# Nanobody variants against a Bacillota S9 peptidase domain

Target, a Bacillota protein containing a peptidase S9 prolyl oligopeptidase catalytic domain: MGWSVFQYENNFISTTREEANGIPFLKFRPKGYEGALPTVIFYHGWHSSKEFIRFNAMTIATFGYQIIVPDALHHGERDVIDYDNPGTIEKYLWKIILQSIRESRQFIDTIVNHHEADATRLGIMGSSMGAITAGGILVENPDVKCLIGLNGTFAWQEAIKRKYMPEPSEVDKELIRCYDPLNNRDKIKEKAILILHGVGDTSVPIETQRLFYNEVRPLYIKKPSNIQLIEVSNINHKITMGMMEDAVTWLKEHL

Starting nanobody: QVQLVESGGGVVQPGRSLRLSCAASGFTFNWSYMGWYRQAPGKQRELVAYISSGGGIIRYADSVKGRFTISRDNSKNTMYLQMNSLKPEDTAVYYCARGYRKSDRADYWGQGTQVTVSS

In silico complex, binder last:
Amino acid sequence: MGWSVFQYENNFISTTREEANGIPFLKFRPKGYEGALPTVIFYHGWHSSKEFIRFNAMTIATFGYQIIVPDALHHGERDVIDYDNPGTIEKYLWKIILQSIRESRQFIDTIVNHHEADATRLGIMGSSMGAITAGGILVENPDVKCLIGLNGTFAWQEAIKRKYMPEPSEVDKELIRCYDPLNNRDKIKEKAILILHGVGDTSVPIETQRLFYNEVRPLYIKKPSNIQLIEVSNINHKITMGMMEDAVTWLKEHL
Amino acid sequence: QVQLVESGGGVVQPGRSLRLSCAASGFTFNWSYMGWYRQAPGKQRELVAYISSGGGIIRYADSVKGRFTISRDNSKNTMYLQMNSLKPEDTAVYYCARGYRKSDRADYWGQGTQVTVSS
């Protein structure tokens, strides 16, 4: 497991390991605050864990947000699998994404009821696999105010068709259709959605986020600024500090 | 079904160049590590080069460093091997393969393409 070498607090952000309904998570909370805080749940990518994005989480927390970083199924403390076997991603990727969506209502309820999250100021964000997950969680959870996706897709069926994403099992195809953010425009319109994407991303190409943005932005009649796509030139499948600055700016405006 | 189809092999004189191509289908190419392997007569199959899914991690066998260049185009589901300054000892069947992330092992490879370097 080995993450203990990174297990230390700074002067301003408390970091604790917690568990809810069998889901391990890290909680990043500004020190010296009592009561409920605006809260963002941050989902990590494939072959990552709650520990690998802790500096991104700490960065956001310094601006007054509580950040919750859960382990996805088969990651971190949740029965890790053989990521080095190339067949593993085809077998598990969509199952892991769908599991996080399935468990999201109860997880969010626990965060609100037991971890001092302000129920009226909830956001979801993620990178890569975690961005795809976060899109589905927005669809499933109407009380979430804000979505930030880094290097993911919110047009799932199109991404599968284009071979950007693995082909799902037949059993999972109906759930994928149902939770695909592009198929749920009526549920997500008027939510504050930020899309951050490297233009050079060859792992999850930008074109399906462009498709999603172009199809959904016309629905933002009252508040056109509540959906934004920021394309980051000369960046492949990576999170940059500029993206983190954009994410914090978005949270300050919309959460 | 995973399919890997090599092309570009042939017979060439020492010092010349060849470019091999591998067309991939039946899996998510842009999330997969890929590699080129070769097998000379009477020898075990060996890794020549491999490339990570995004192209950021590349490794070469010592015998080909500086002469061979592996690349990929994820928009075309294609991997390439540019082979310069070919030597008779490069004579082998070259296989395109879908690789493991942490090792130089593979779980699928194609039918192979013959490269023969001789005068």

The site comprised several target loops and a helix beginning at Pro86. In the binder's CDR1, Trp31 lay against target Trp46, Ile89, Leu93, Met165 and Val204, while CDR3 covered target Asp84 to Pro86. Numbering is sequential along each chain, not by antibody convention. All structures and binding effects were computed, not measured.

## 1. Positions 99 and 100

With phenylalanine in place of Gly99 and arginine in place of Tyr100, the binder was predicted to hold the target more loosely than the starting design did. Tyr100 had rested against target Asp84, Asn85 and Pro86. Losing its ring may have mattered, but the candidate could not be placed reliably.

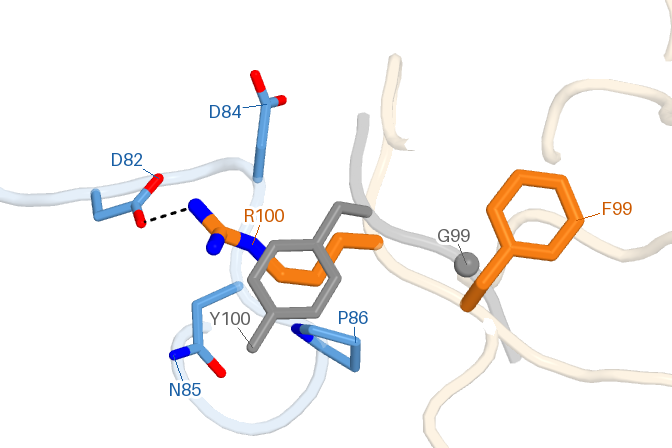
Arg100 and Phe99 near target Asp84 to Pro86, with old side chains gray, new ones orange and target residues blue. The close-ups each come from a single predicted structure, whose polar contacts are dashed; the text follows the consensus of the predictions, so the two can differ.

## 2. Positions 54 and 99

Predicted affinity with serine in place of Gly54 and lysine in place of Gly99 improved greatly over the starting design. Gly54 had grazed target Thr202, whereas Ser54 formed a backbone hydrogen bond to it, possibly steadying CDR2. Position 99 still only brushed target Pro86. Both substitutions were kept, their contributions unresolved.

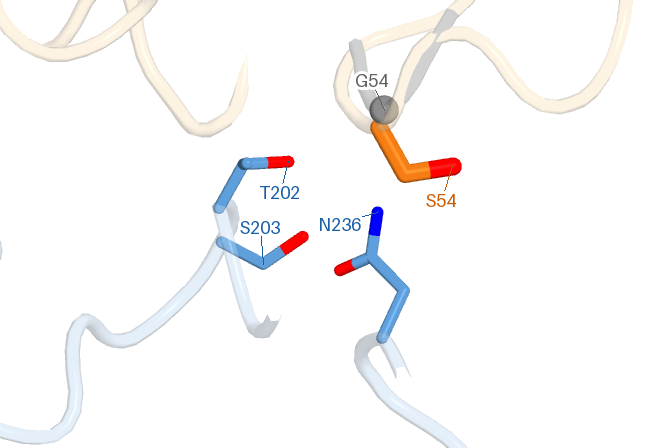
Serine in place of Gly54, near target Thr202, Ser203 and Asn236.

## 3. Positions 30 and 54

The complex with phenylalanine in place of Asn30 and aspartate in place of Ser54 was expected to be far looser than with the best design so far. The original polar residues had contacted target Ser203 and Thr202, respectively. Bulk or charge may have suited this loop poorly, though no dependable pose emerged.

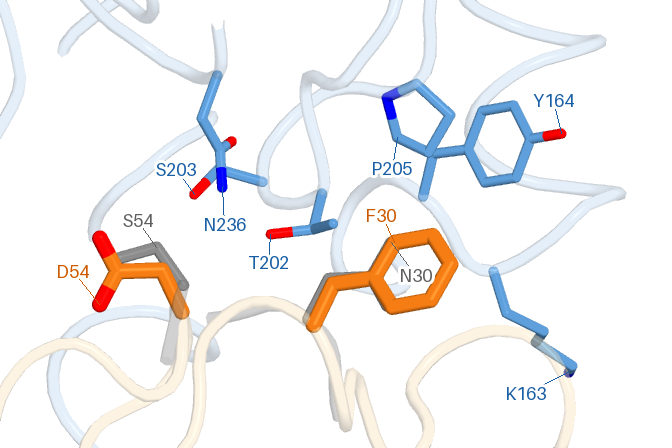
Phe30 and Asp54 near target Tyr164, Thr202 and Ser203.

## 4. Positions 28 and 100

With tyrosine in place of Thr28 and asparagine in place of Tyr100, the binder's computed hold was far weaker than that of the best design so far. Thr28 had lain against target Met165 and Pro166, and Tyr100 against target Asp84 to Pro86. Either patch could have suffered, but the new arrangement was uncertain.

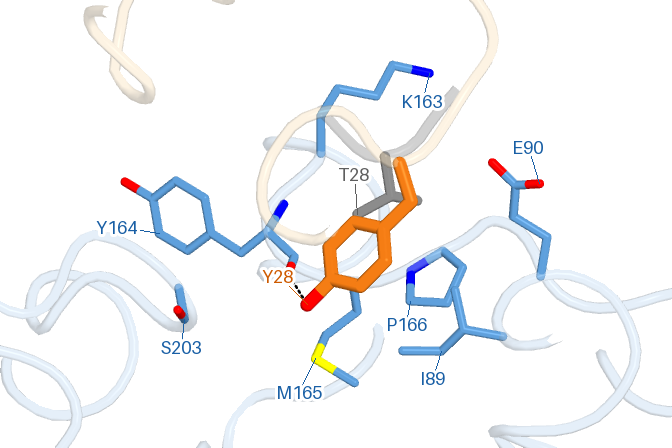
Tyrosine in place of Thr28, near target Glu90, Met165 and Pro166.

## 5. Positions 56 and 107

Modelled affinity with aspartate in place of Gly56 and glutamate in place of Asp107 improved on the best design so far. Position 56, previously without a steady partner, brought a negative charge just within reach of target Lys238. Position 107 stayed against target Pro86. Binder Thr28 lost contact with target Met165 but gained a hydrogen bond to Glu90, and binder Arg98 gained one to the Pro86 backbone. Both substitutions were carried forward.

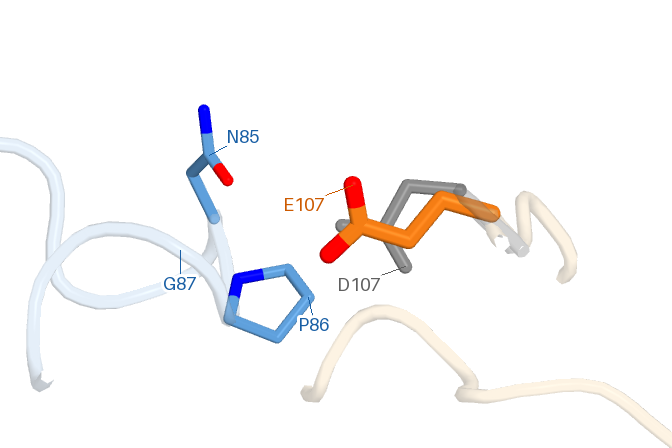
Glutamate in place of Asp107, near target Asn85, Pro86 and Gly87.

## 6. Positions 27 and 57

The complex with isoleucine in place of Phe27 and glutamate in place of Ile57 was predicted to be tighter than with the best design so far. Direct contacts did not explain this: position 27 still grazed target Glu90, and position 57 still lacked a steady partner. Elsewhere, binder Thr28 gained contact with target Ile89, and binder Arg98 lost its hydrogen bond to target Pro86. Both substitutions were kept.

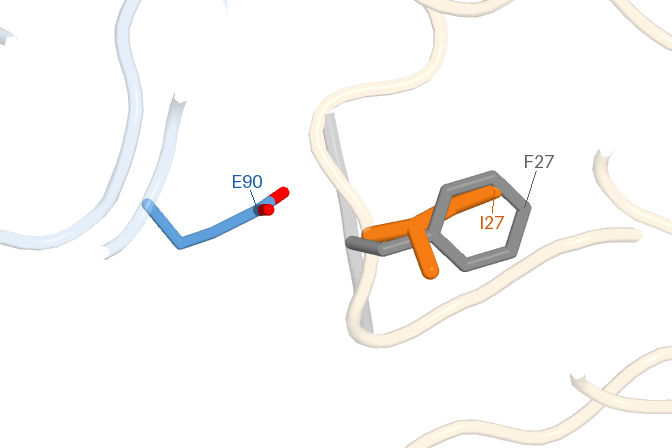
Isoleucine in place of Phe27, near target Glu90.

## 7. Positions 28 and 99

With isoleucine in place of Thr28 and alanine in place of Lys99, the binder was expected to hold on more loosely than the best design so far. Ile28 packed more widely but lacked the hydroxyl that had bonded to target Glu90. Binder residues 100 to 102 also lost contacts with target Asp84. Either loss may have outweighed the added packing.

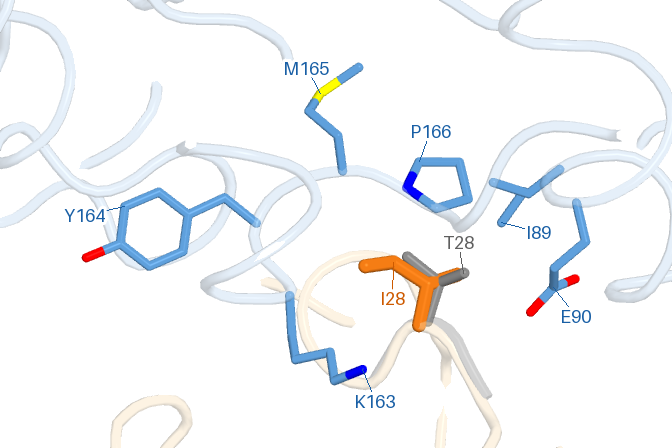
Isoleucine in place of Thr28, near target Ile89, Glu90 and Pro166.

## 8. Positions 100 and 107

Computed affinity with alanine in place of Tyr100 and isoleucine in place of Glu107 fell far below that of the best design so far. Ile107 still met target Pro86, but Ala100 reached only target Asp84, giving up Asn85 and Pro86. Aromatic rings pack well against proline, so the missing ring was a plausible cause.

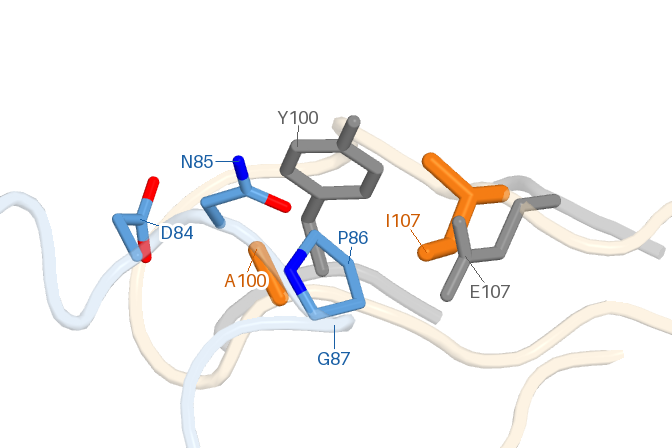
Ala100 and Ile107 near target Asp84 to Gly87.

## 9. Positions 28 and 56

The modelled complex with glutamate in place of Thr28 and proline in place of Asp56 was far looser than with the best design so far. In that design, Asp56 formed a salt bridge with target Lys238, which proline cannot make. Glu28 may also have repelled target Glu90, although no reliable pose was available to support this.

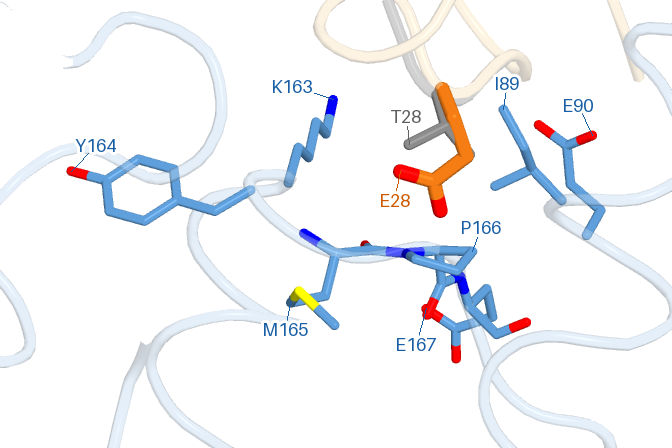
Glutamate in place of Thr28, laid onto the earlier design's pose near target Glu90 and Glu167.

## 10. Positions 27 and 28

With valine in place of Ile27 and leucine in place of Thr28, the binder's predicted grip was weaker than that of the best design so far. Val27 had no steady contact. Leu28 lay against target Ile89, Met165 and Pro166 but lost threonine's hydrogen bonding to Glu90, again suggesting that packing alone was insufficient.

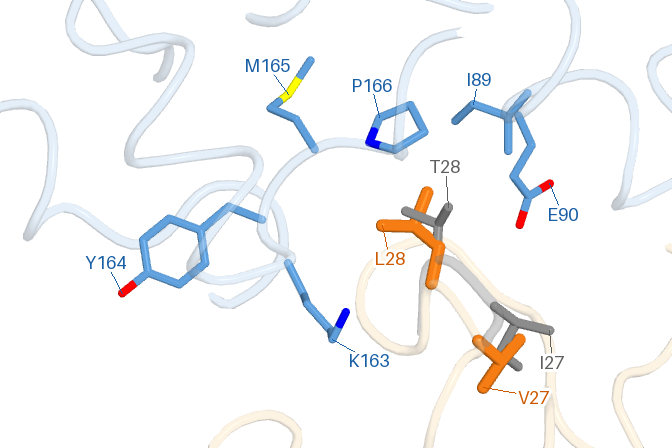
Leu28 and Val27 near target Ile89, Glu90 and Met165.

## 11. Positions 27 and 98

Expected affinity with lysine in place of Ile27 and histidine in place of Arg98 declined sharply from the best design so far. Ile27 had only brushed target Glu90, whereas Arg98 had formed a salt bridge with it. Shorter, mostly neutral histidine probably could not preserve that bridge, but the candidate's placement was uncertain.

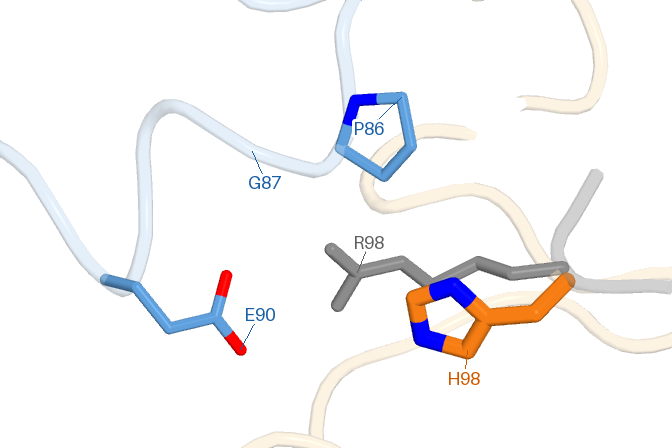
Histidine in place of Arg98, laid onto the earlier design's pose near target Pro86 and Glu90.

## 12. Positions 101 and 102

The complex with serine in place of Arg101 and asparagine in place of Lys102 was computed to be far looser than with the best design so far. Both new side chains hydrogen-bonded to target Asp84, but position 101 lost target His47 and binder Thr28 lost target Ile89. Removing positive charge near Asp84 may have contributed, though the contacts did not clearly explain so large a decline.

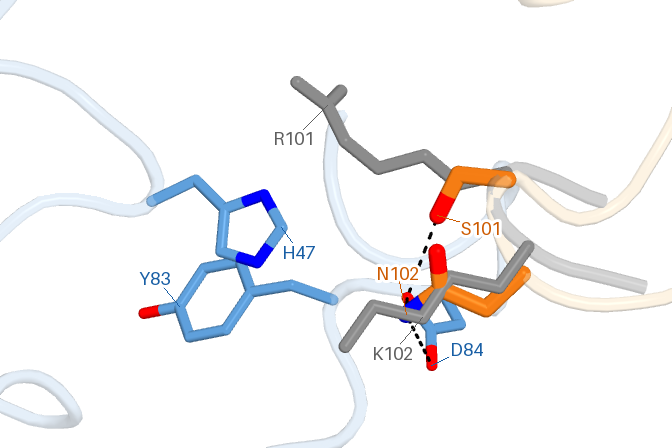
Ser101 and Asn102 near target His47, Tyr83 and Asp84.

## 13. Positions 30 and 101

With phenylalanine in place of Asn30 and tyrosine in place of Arg101, the binder was predicted to hold on far more loosely than the best design so far. Both rings found contacts, but Asn30's hydrogen bond to the target Ser203 backbone disappeared. Binder Trp31 also lost target Leu93 and Val204, suggesting that added bulk had disturbed its seating.

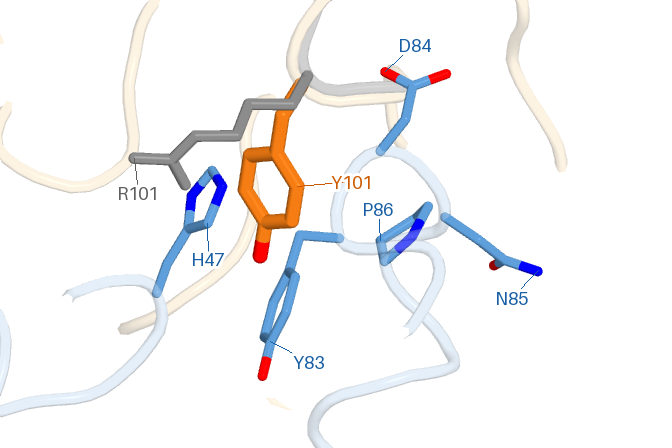
Tyrosine in place of Arg101, near target His47, Asp84 and Pro86.

## 14. Positions 100 and 107

Modelled affinity with serine in place of Tyr100 and threonine in place of Glu107 dropped steeply from the best design so far. Ser100 hydrogen-bonded to target Asp84 but no longer reached Asn85 or Pro86, while Thr107 still touched Pro86. Binder Arg98 lost its packing and salt bridge, so the smaller side chains may have unsettled CDR3.

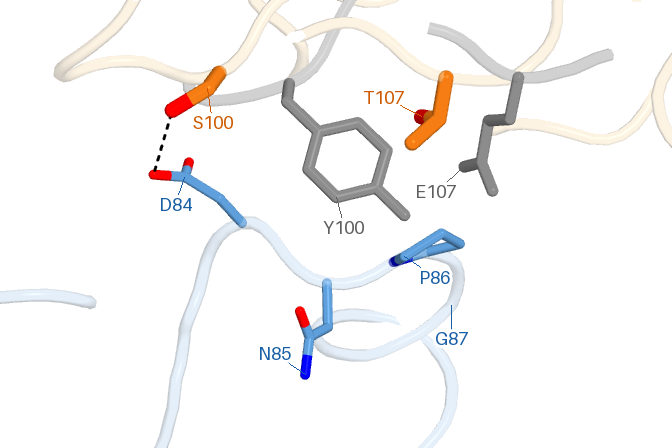
Ser100 and Thr107 near target Asp84 to Gly87.

## 15. Positions 27 and 28

The complex with tyrosine in place of Ile27 and tryptophan in place of Thr28 was expected to be far looser than with the best design so far. Position 27 remained peripheral. Trp28 bonded to the backbone of target Lys163 and Tyr164, but binder Trp31 lost its own bond to Tyr164, and threonine's side-chain bond to target Glu90 vanished. The new ring may have competed with Trp31.

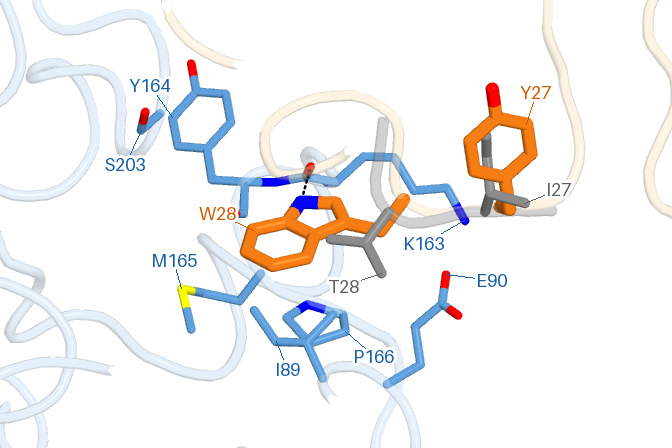
Trp28 and Tyr27 near target Glu90, Lys163 and Tyr164.

## 16. Positions 101 and 107

With glutamate in place of Arg101 and aspartate in place of Glu107, the binder was predicted to hold on about as tightly as the best design so far. Glu101 lost target His47 but retained the backbone-to-backbone bond with Asp84, and Asp107 still met target Pro86. This suggested that positive charge at 101 was dispensable. Neither substitution was kept.

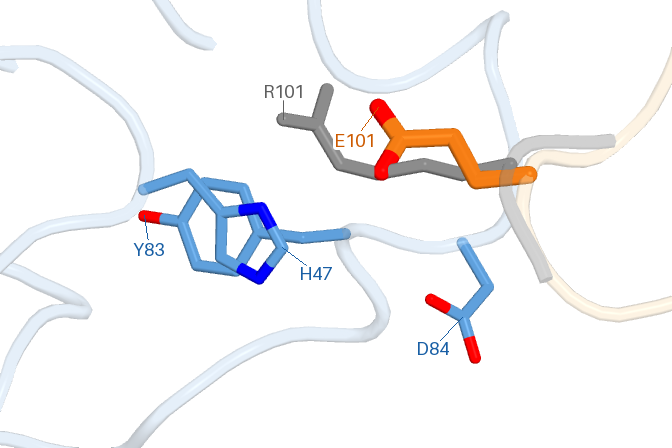
Glutamate in place of Arg101, near target His47, Tyr83 and Asp84.

## What the predictions favored

Candidate 6 was best overall, with far stronger predicted binding than the start. It carried Ile27, Ser54, Asp56, Glu57, Lys99 and Glu107.

Final sequence: QVQLVESGGGVVQPGRSLRLSCAASGITFNWSYMGWYRQAPGKQRELVAYISSSGDEIRYADSVKGRFTISRDNSKNTMYLQMNSLKPEDTAVYYCARKYRKSDRAEYWGQGTQVTVSS

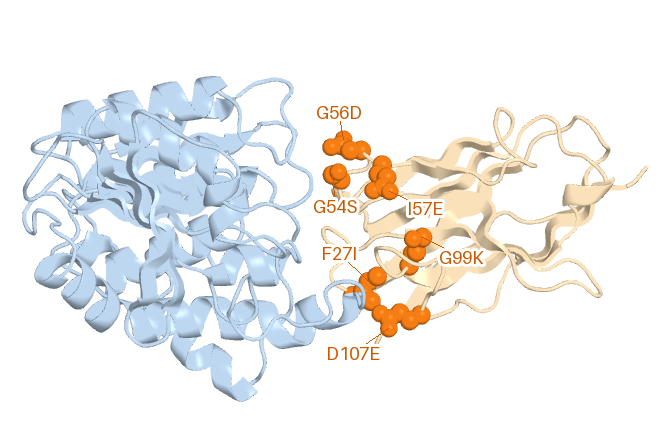
The final complex, with the target pale blue, the binder pale orange and side chains that differ from the start as orange spheres.

Substitutions came in pairs, so preferences at single positions remain inferences. In CDR1, the predictions favored a small hydroxyl-bearing threonine at 28 for target Glu90 and a polar asparagine at 30 for target Ser203. Both sat near binder Trp31, which was never varied and occupied the hydrophobic patch. In CDR2, they favored an acidic residue at 56, facing target Lys238.

In CDR3, they favored arginine at 98 for target Glu90, an aromatic tyrosine at 100 and an acidic residue at 107 against target Pro86, and backbone bonds from 101 and 102 to target Asp84. They disfavored candidates with larger side chains at 28, phenylalanine at 30, a replacement for Arg98 or Tyr100, or short neutral residues at both 101 and 102. Added contacts generally did not compensate for disturbing this arrangement.